Q: The target is bacterial Immunity protein 22.

Target sequence: MEQEGFVSVWAGVFETDQALKEYFDDIAGRDISPFSLDFFDGCDIYPFDIDFSERSVHEFTTDPEVLVCHYSEGTAIGPELKKLFPQGLEQPCNTAILVYNYRYDPEESGFNPNAPVTFLGAVPCDLD

Starting nanobody: QVQLQESGGGLVQAGGSLRLSCAASGSIFNVTEMGWYRQAPGKEREFVAAIIAGGRTDYADSVKGRFTISRDNAKNTVYLQMNSLKPEDTAVYYCAVLITGLGVKDYWGQGTQVTVSS

The predicted pose of the binder on its target:
């Protein structure tokens, strides 16, 4: 749900920028995306404010701070993710998806355990 | 590596009913969504109904209240119960499977003809 002062973070692996783009494209004109189908029951193409989100393909890492270092609020988000994953991520990831002012709860919506990304958590992140 | 086998199409009078089935085999344990699309002559393929792995269903506006999708997980089979059929429902109906795990991939059946006479 929309909630100021939080960012929801997913991480995974995409071979190319185009593959990541396709993960957010409309499926067959249904006004849903593969991402929304995997984590939001396909209720909308972007069931959050797309202008308050970031995603890109970078280097592989298991370090949560490296994972988000390229993103607008990476310095604030990285340490919070490290608290959740003090031993690092279970698998190397080259991509993060950040949804700002949103507190995702996987228990409120079904999610696909076989999705190309895993929800890491919602952490504090104040946007000024 | 997903194979889809459709059945249940045929000729029916307006107001009648049909039940379509689609059995999936192969590497089906990573399926995100199973569903039905249709294509009438001279038209683009259009979405009909889908069911996601968690059980939620989605329907095109044109079939809501008349069609019901369901799934038998033990048989890896999806069903489309079509009631109150209209001539505009005449089309080839395709079963489709969507997998998102290693890139977005979809798999399609060969299609089954549904013809609704007026």
């Amino acid at each position: 749900m929309e909630q100021e002062g939080f960012v929801s973070v997913w991480a995974g692996v995409f071979e190319t920028d185009q593959a990541l783009k396709e993960y957010f494209d409309d499926i067959a004109g249904r006004d849903i995306s593969p991402f929304s189908l995997d984590f939001f029951d396909g209720c909308d193409i972007y069931p959050f404010d797309i202008d308050f989100s970031e995603r890109s393909v970078h280097e592989f890492t298991t370090d949560p701070e490296v994972l988000v270092c390229h993103y607008s609020e990476g310095t604030a988000i990285g340490p919070e993710l490290k608290k959740l994953f003090p031993q690092g991520l279970e698998q190397p990831c080259n991509t993060a998806i950040l949804v700002y002012n949103y507190r995702y709860d996987p228990e409120e919506s079904g999610f696909n355990p076989n999705a190309p990304v895993t929800f890491l958590g919602a952490v504090p992140c104040d946007l000024d | 590596q997903v194979q889809l086998q459709e059945s249940g199409g045929g000729l029916v009078q307006a107001g009648g009913s049909l039940r379509l089935s689609c059995a999936a085999s192969g590497s089906i344990f990573n399926v995100t969504e199973m569903g039905w699309y249709r294509q009438a002559p001279g038209k683009e393929r259009e979405f009909v109904a889908a069911i996601i792995a968690g059980g939620r269903t989605d329907y095109a506006d044109s079939v809501k209240g008349r069609f019901t999708i369901s799934r038998d997980n033990a048989k890896n089979t999806v069903y489309l119960q079509m009631n109150s059929l209209k001539p505009e429902d005449t089309a080839v109906y395709y079963c489709a499977v969507l997998i998102t795990g290693l890139g977005v991939k979809d798999y399609w059946g060969q299609g089954t003809q549904v013809t609704v006479s007026s």

A: All structures and binding outcomes here are computed predictions that only experiments could confirm.

Q: The first candidate is Asn30Ser + Glu33Tyr + Thr100Arg. What do the original residues do, and how does it fare?

A: Asn30 hydrogen-bonds to target Asn114, while Glu33 forms a salt bridge with target Arg30 and rests against Leu37. Thr100 nestles against target Tyr23, Pro34 and Asp38, hydrogen-bonding to Asp38 and Asn112. The candidate is a far poorer predicted binder, with no reliable placement on the target. Disturbing three polar contact points may be too much, and the starting design remains the parent.

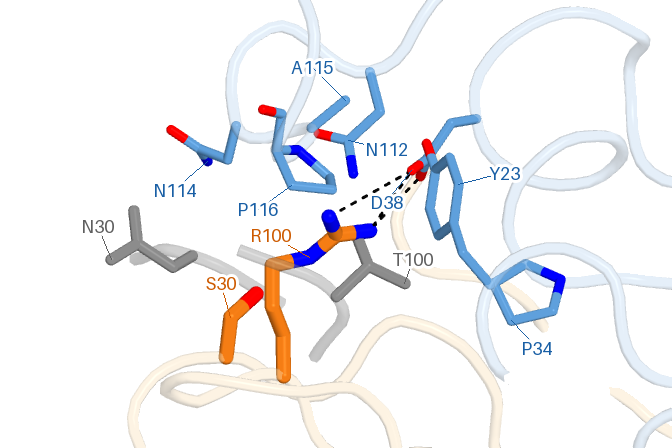
Thr100Arg and Asn30Ser near target Asp38, Asn112 and Asn114, with old side chains gray, new ones orange and target residues blue. These views use one predicted model apiece and draw its polar contacts as dashes; the text follows the consensus of the predictions, so the two can differ.

Q: What about Glu33Trp + Gly101His?

A: Glu33 pairs with target Arg30, and Gly101 grazes target Asn114 and Pro116. These mutations are predicted to be severely damaging, and no dependable complex emerges. Tryptophan cannot replace the negative charge, though histidine's bulk could also matter.

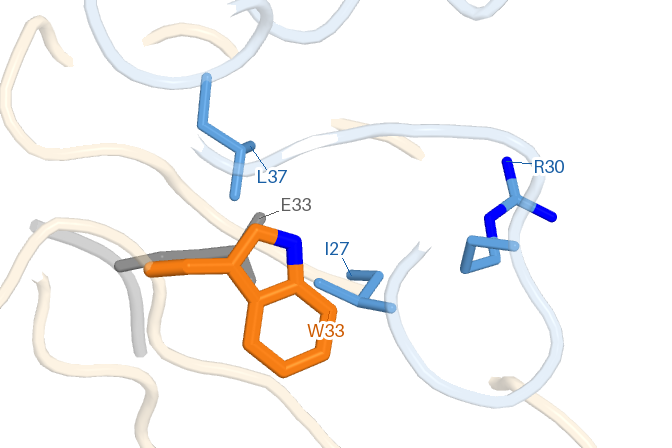
Glu33Trp beside target Ile27, Arg30 and Leu37.

Q: How does Ala50Leu + Arg56Lys + Leu98Val compare?

A: Arg56 lies against target Asp41 and hydrogen-bonds to its backbone. Ala50 brushes target Arg30, as Leu98 does target Ile27 and Leu37. This candidate comes out far behind in the prediction. Its placement is uncertain, so contacts cannot identify the cause.

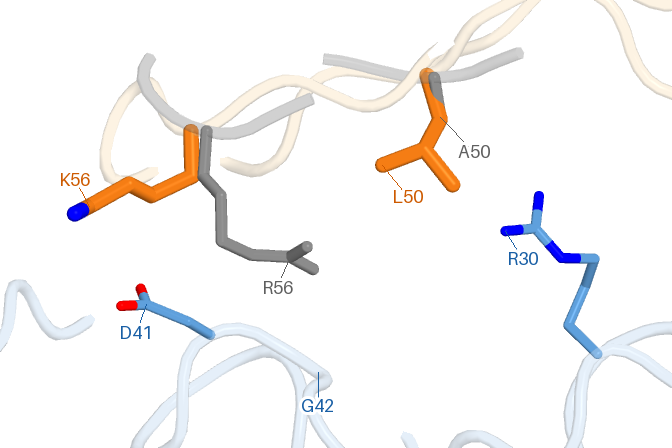
Arg56Lys and Ala50Leu with target Arg30, Asp41 and Gly42.

Q: And Leu98Thr + Gly101Leu?

A: Both CDR3 residues make only light contact, Leu98 with target Ile27 and Leu37, Gly101 with target Asn114 and Pro116. The result is a much poorer predicted binder without a trustworthy binding geometry. These positions may help shape the loop around the binder's Thr100.

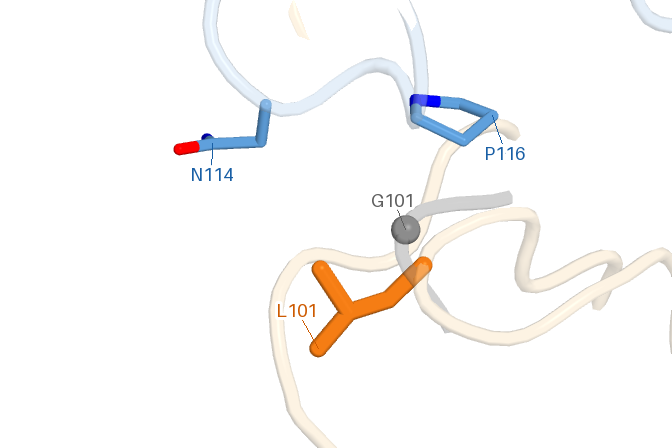
Gly101Leu next to target Asn114 and Pro116.

Q: What happens with Glu33Leu + Thr100Asn + Gly101His?

A: Glu33 holds target Arg30, Thr100 bonds to target Asp38 and Asn112, and Gly101 skims target Pro116. The combination is predicted to be highly damaging and cannot be placed with confidence. Leucine forms no salt bridge, and asparagine, though polar, may fit differently from threonine.

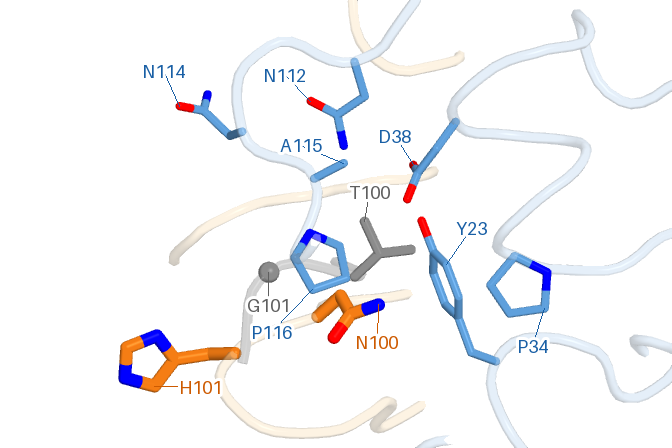
Thr100Asn and Gly101His near target Asp38, Asn112 and Pro116.

Q: Where does Asn30Leu + Ile52His + Asp58Ile land?

A: Asn30 bonds to target Asn114, Ile52 leans on target Asp41, and Asp58 makes another salt bridge to target Arg30. The candidate comes out behind in the prediction, with its bound arrangement unresolved. Losing polar contacts is a plausible cause, but no single mutation can be blamed.

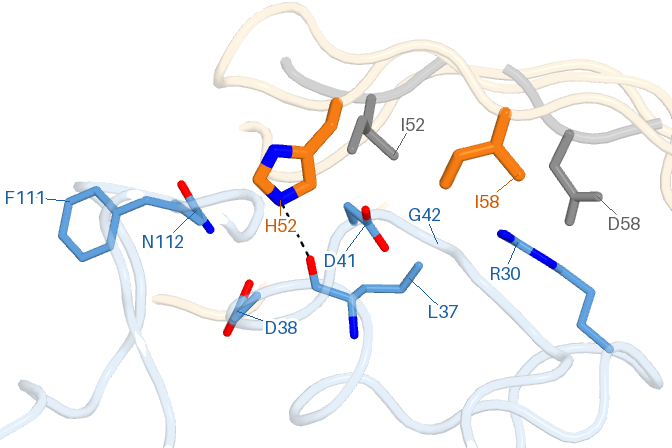
Ile52His and Asp58Ile among target Arg30, Leu37 and Asp41.

Q: What does Arg56His + Leu102Pro do?

A: Arg56 bonds to the backbone of target Asp41, while Leu102 has no consistent partner. This is a far better predicted binder and becomes the parent. His56 lies against target Asp41 without that hydrogen bond, and Pro102 stays mostly clear of the target, so contacts do not explain the gain. Proline might stiffen CDR3 in a useful shape, but either mutation could be responsible.

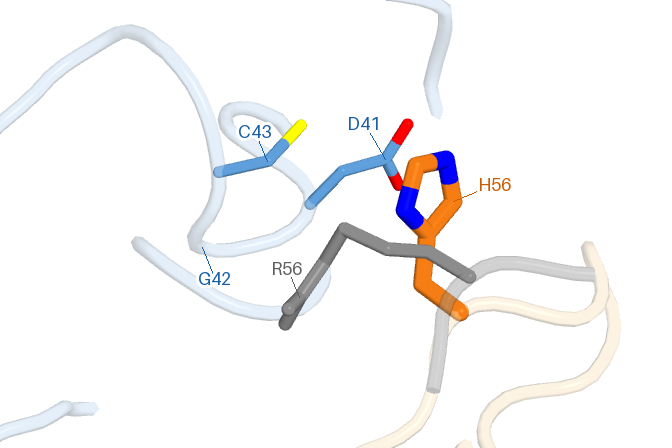
Arg56His beside target Asp41, Gly42 and Cys43.

Q: On that parent, what about Gly54Asn + Asp106Leu?

A: Neither original residue steadily touches the target. The pair is predicted to be advantageous, and both are carried forward. Asn54 hydrogen-bonds to target Asp41, Leu106 brushes target Ala28, and Thr100 regains the bond to target Asn112 seen in the starting design. The added bonds may help, as may shedding a negative charge against an acidic target.

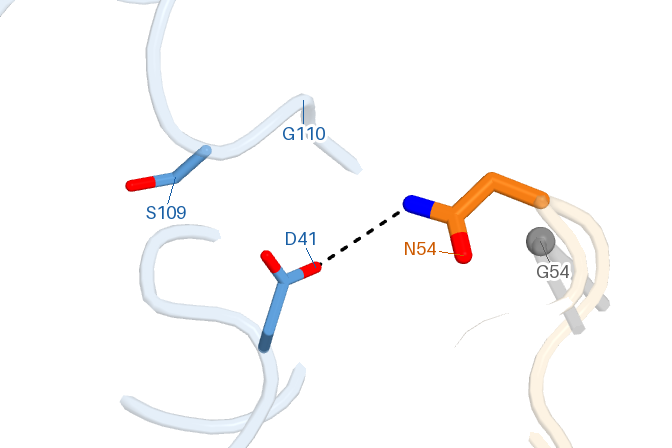
Gly54Asn with target Asp41, Ser109 and Gly110.

Q: How about Glu33Asp + Asn54His + Asp58Asn?

A: Glu33 and Asp58 both pair with target Arg30, Glu33 also meets target Leu37, and Asn54 bonds to target Asp41. The candidate is a poorer predicted binder, so the parent stands.

Asp33 keeps its salt bridge but loses the Leu37 packing, and Asn58 only grazes the target. His54 retains the Asp41 bond and adds contact with target Gly110 and Phe111. Nearby hydrogen bonds rearrange: binder Thr32 switches from target Asn112 to Asp38, and binder Thr100 loses its bond to Asp38. The shorter acid at position 33 might be pulling the interface out of register.

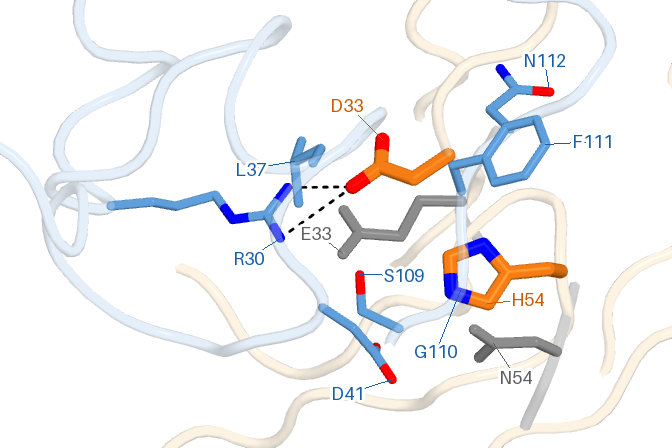
Asn54His and Glu33Asp near target Arg30, Leu37, Asp41 and Phe111.

Q: What comes of Ile52Pro + Asp58Lys + Gly103Ser?

A: In this parent, Ile52 rests on target Leu37, Asp58 pairs with target Arg30, and Gly103 makes no lasting contact. The candidate comes out ahead in the prediction and is the new parent.

Lys58 forms a salt bridge with target Asp41, bonds to its backbone and lies against Gly42. Pro52 only skims target Leu37, and Ser103 finds no steady partner. The charge reversal plausibly works because it engages an acidic site while binder Glu33 still holds Arg30, though its effect is not isolated.

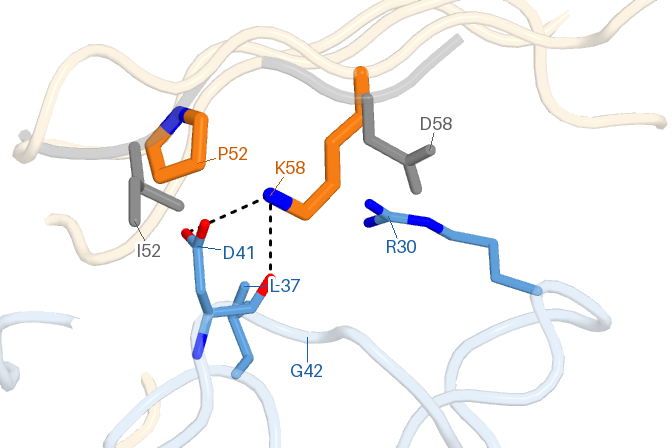
Asp58Lys and Ile52Pro with target Arg30, Leu37, Asp41 and Gly42.

Q: What is the prediction for Glu33Trp + Leu98Ile?

A: Glu33 now supplies the only salt bridge to target Arg30, and Leu98 lightly touches target Ile27 and Leu37. The mutations are predicted to be strongly damaging, leaving no credible complex. Both candidates containing Trp33 fare alike, which suggests the lost charge or added bulk matters.

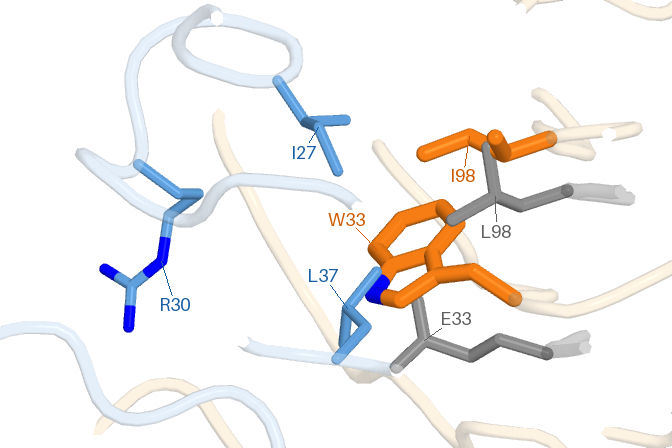
Glu33Trp and Leu98Ile beside target Ile27, Arg30 and Leu37.

Q: And Phe29Tyr + Val104Lys?

A: Phe29 just reaches target Asn114, while Val104 sits against target Tyr23 and Pro34. In the prediction, this candidate falls far behind, and its position is unsettled. A long, charged lysine probably suits those two rings less well than compact valine, although Tyr29 may contribute.

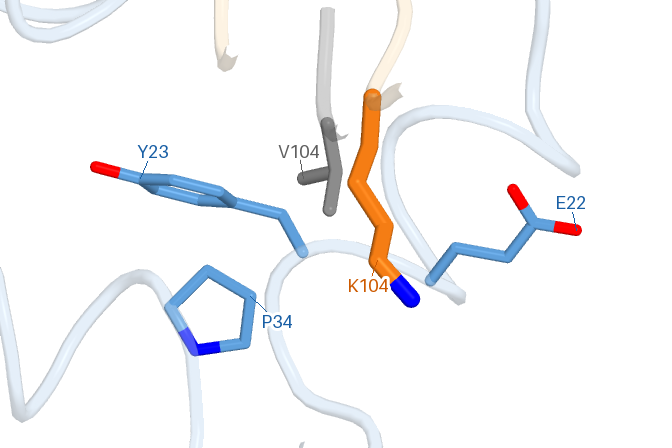
Val104Lys near target Glu22, Tyr23 and Pro34.

Q: How does Asn30Ser + Thr100Arg fare with Glu33 left in place?

A: Asn30 touches target Asn114, and Thr100 fits against target Pro34 and Asp38 while bonding to Asp38 and Asn112. This is a far poorer predicted binder, with no convincing docked structure. The pair is therefore costly even without a mutation at position 33. Arginine may be too large for threonine's site, despite the nearby acid.

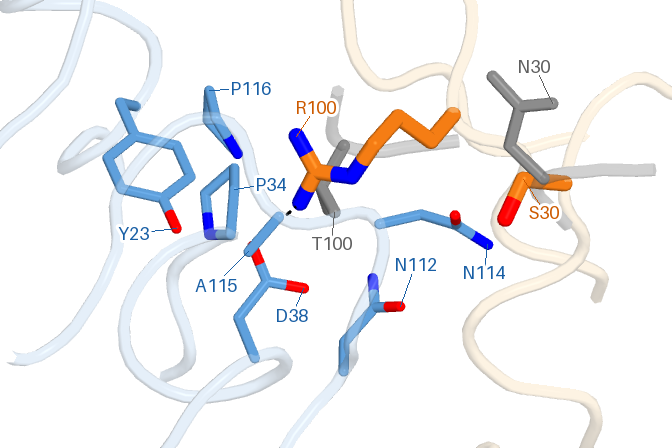
Thr100Arg and Asn30Ser among target Pro34, Asp38, Asn112 and Asn114.

Q: What about Glu33Gln + Lys58Ile?

A: Glu33 and Lys58 form salt bridges with target Arg30 and Asp41, respectively. Replacing them is predicted to be very damaging, and the new contacts cannot be assigned reliably. Glutamine has nearly glutamate's shape, but both replacements are neutral, so lost charge pairing is the likely reason.

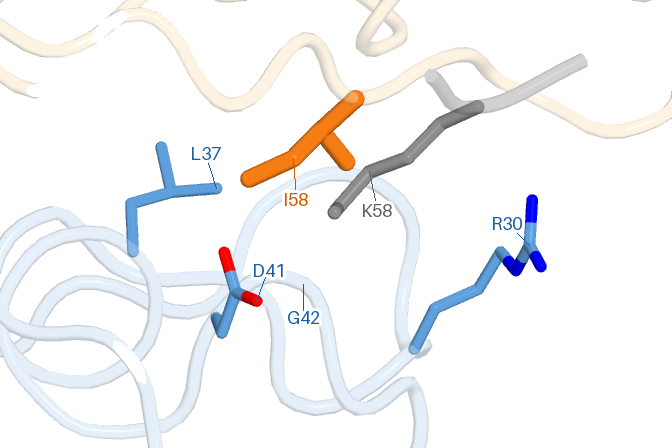
Lys58Ile beside target Arg30, Asp41 and Gly42.

Q: Where does Gly101Ile + Val104Thr stand?

A: Gly101 grazes target Asn114 and Pro116, and Val104 covers target Tyr23 and Pro34. The candidate comes out behind the parent in the prediction. Ile101 presses against target Pro116, and Thr104 meets target Glu22 instead of the rings. Binder Thr100 gains contact with target Tyr23 and Pro116 but loses its hold on Asp38, while binder Thr32 loses its bond to target Asn112. The extra packing apparently does not repay those losses.

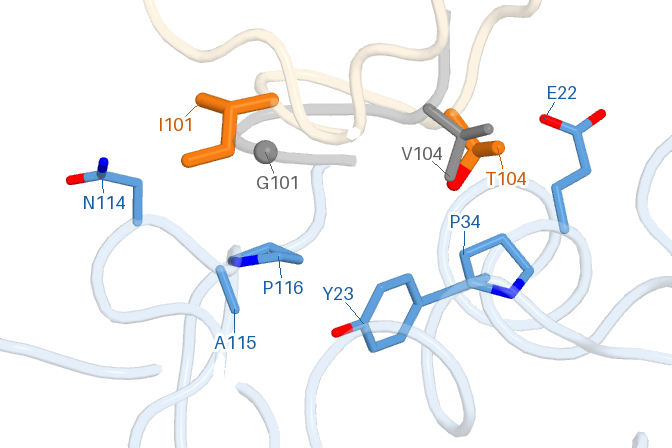
Val104Thr and Gly101Ile with target Glu22, Tyr23, Pro34 and Pro116.

Q: What does Lys58Arg + Thr100Ser change?

A: Lys58 engages target Asp41 and Gly42, while Thr100 contacts target Pro34, Asp38 and Asn112. The outcome is a much poorer predicted binder, although binder Tyr37 gains a hydrogen bond to target Arg30.

Arg58 bonds to the backbone of target Asp41 and Gly42, but lacks the salt bridge and brings its positive charge near Arg30. Ser100 keeps only the bond to target Asp38. Charge repulsion and the missing threonine methyl group could both contribute, conservative as these mutations look.

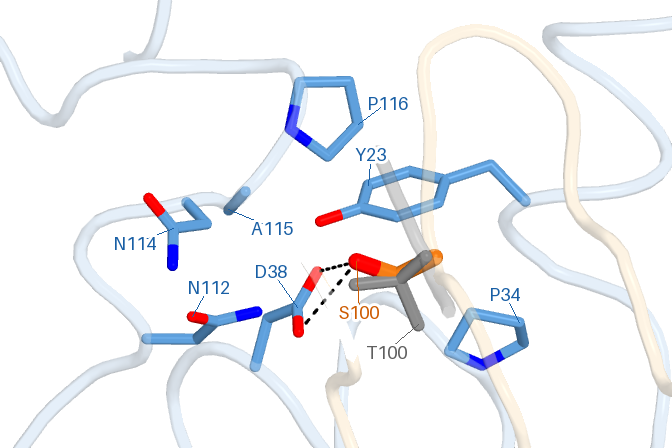
Thr100Ser near target Pro34, Asp38 and Asn112.

Q: How about Asn30Gly + Glu33Thr?

A: Asn30 lies against target Asn114, and Glu33 against target Arg30 and Leu37. The prediction puts this candidate far behind, without a dependable bound structure. Threonine is short and uncharged, so it probably leaves Arg30 unpaired, and glycine may loosen CDR1.

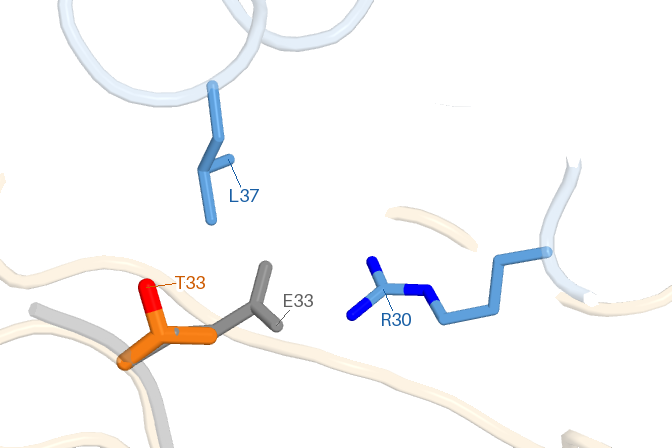
Glu33Thr, laid onto the parent's pose, beside target Arg30 and Leu37.

Q: And Leu98Phe + Thr100Trp?

A: Leu98 brushes target Ile27 and Leu37, while Thr100 bonds to target Asp38 and Asn112. Together the mutations are predicted to be severely damaging, and no clear binding mode appears. Two large aromatic groups may crowd the interface, and tryptophan lacks threonine's hydroxyl.

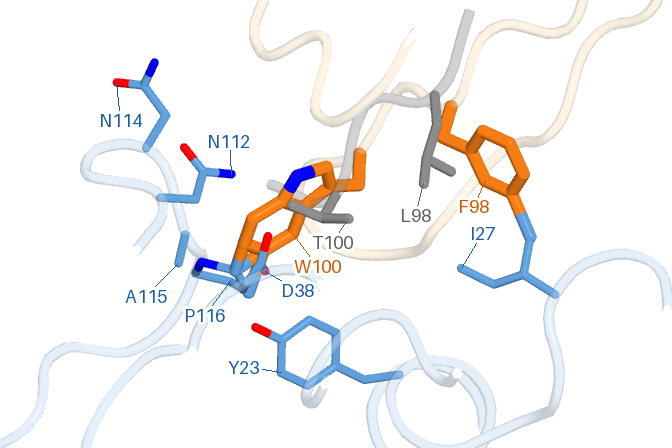
Thr100Trp and Leu98Phe among target Tyr23, Ile27, Asp38 and Asn112.

Q: Which design is best overall?

A: It is the current parent, carrying Ile52Pro + Gly54Asn + Arg56His + Asp58Lys + Leu102Pro + Gly103Ser + Asp106Leu. It is a far better predicted binder than the starting nanobody, and its interface is modelled with confidence.

Final sequence: QVQLQESGGGLVQAGGSLRLSCAASGSIFNVTEMGWYRQAPGKEREFVAAIPANGHTKYADSVKGRFTISRDNAKNTVYLQMNSLKPEDTAVYYCAVLITGPSVKLYWGQGTQVTVSS

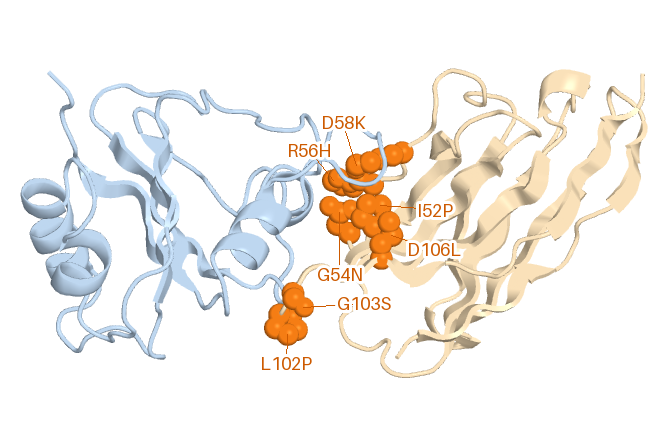
The whole final complex, with the target pale blue, the binder pale orange and side chains that differ from the start as orange spheres.

Q: What does this target want from a binder?

A: The predictions favor two complementary charges: binder Glu33, long enough to pair with target Arg30 while touching Leu37, and binder Lys58, paired with target Asp41. His56 also hydrogen-bonds to that aspartate in the final model.

In CDR3, they favor small, branched Thr100, which combines packing with bonds to target Asp38 and Asn112, and nonpolar Val104 against target Tyr23 and Pro34. Supporting contacts come from binder Asn30 on target Asn114, binder Thr32 on target Leu37 and Asn112, and the framework's Tyr37 and Phe47 around target Arg30.

The predictions disfavor candidates that neutralize or shorten Glu33, replace Thr100, enlarge Gly101, alter Leu98 or make position 104 polar. Every candidate combines mutations, so these preferences for individual positions remain inferences.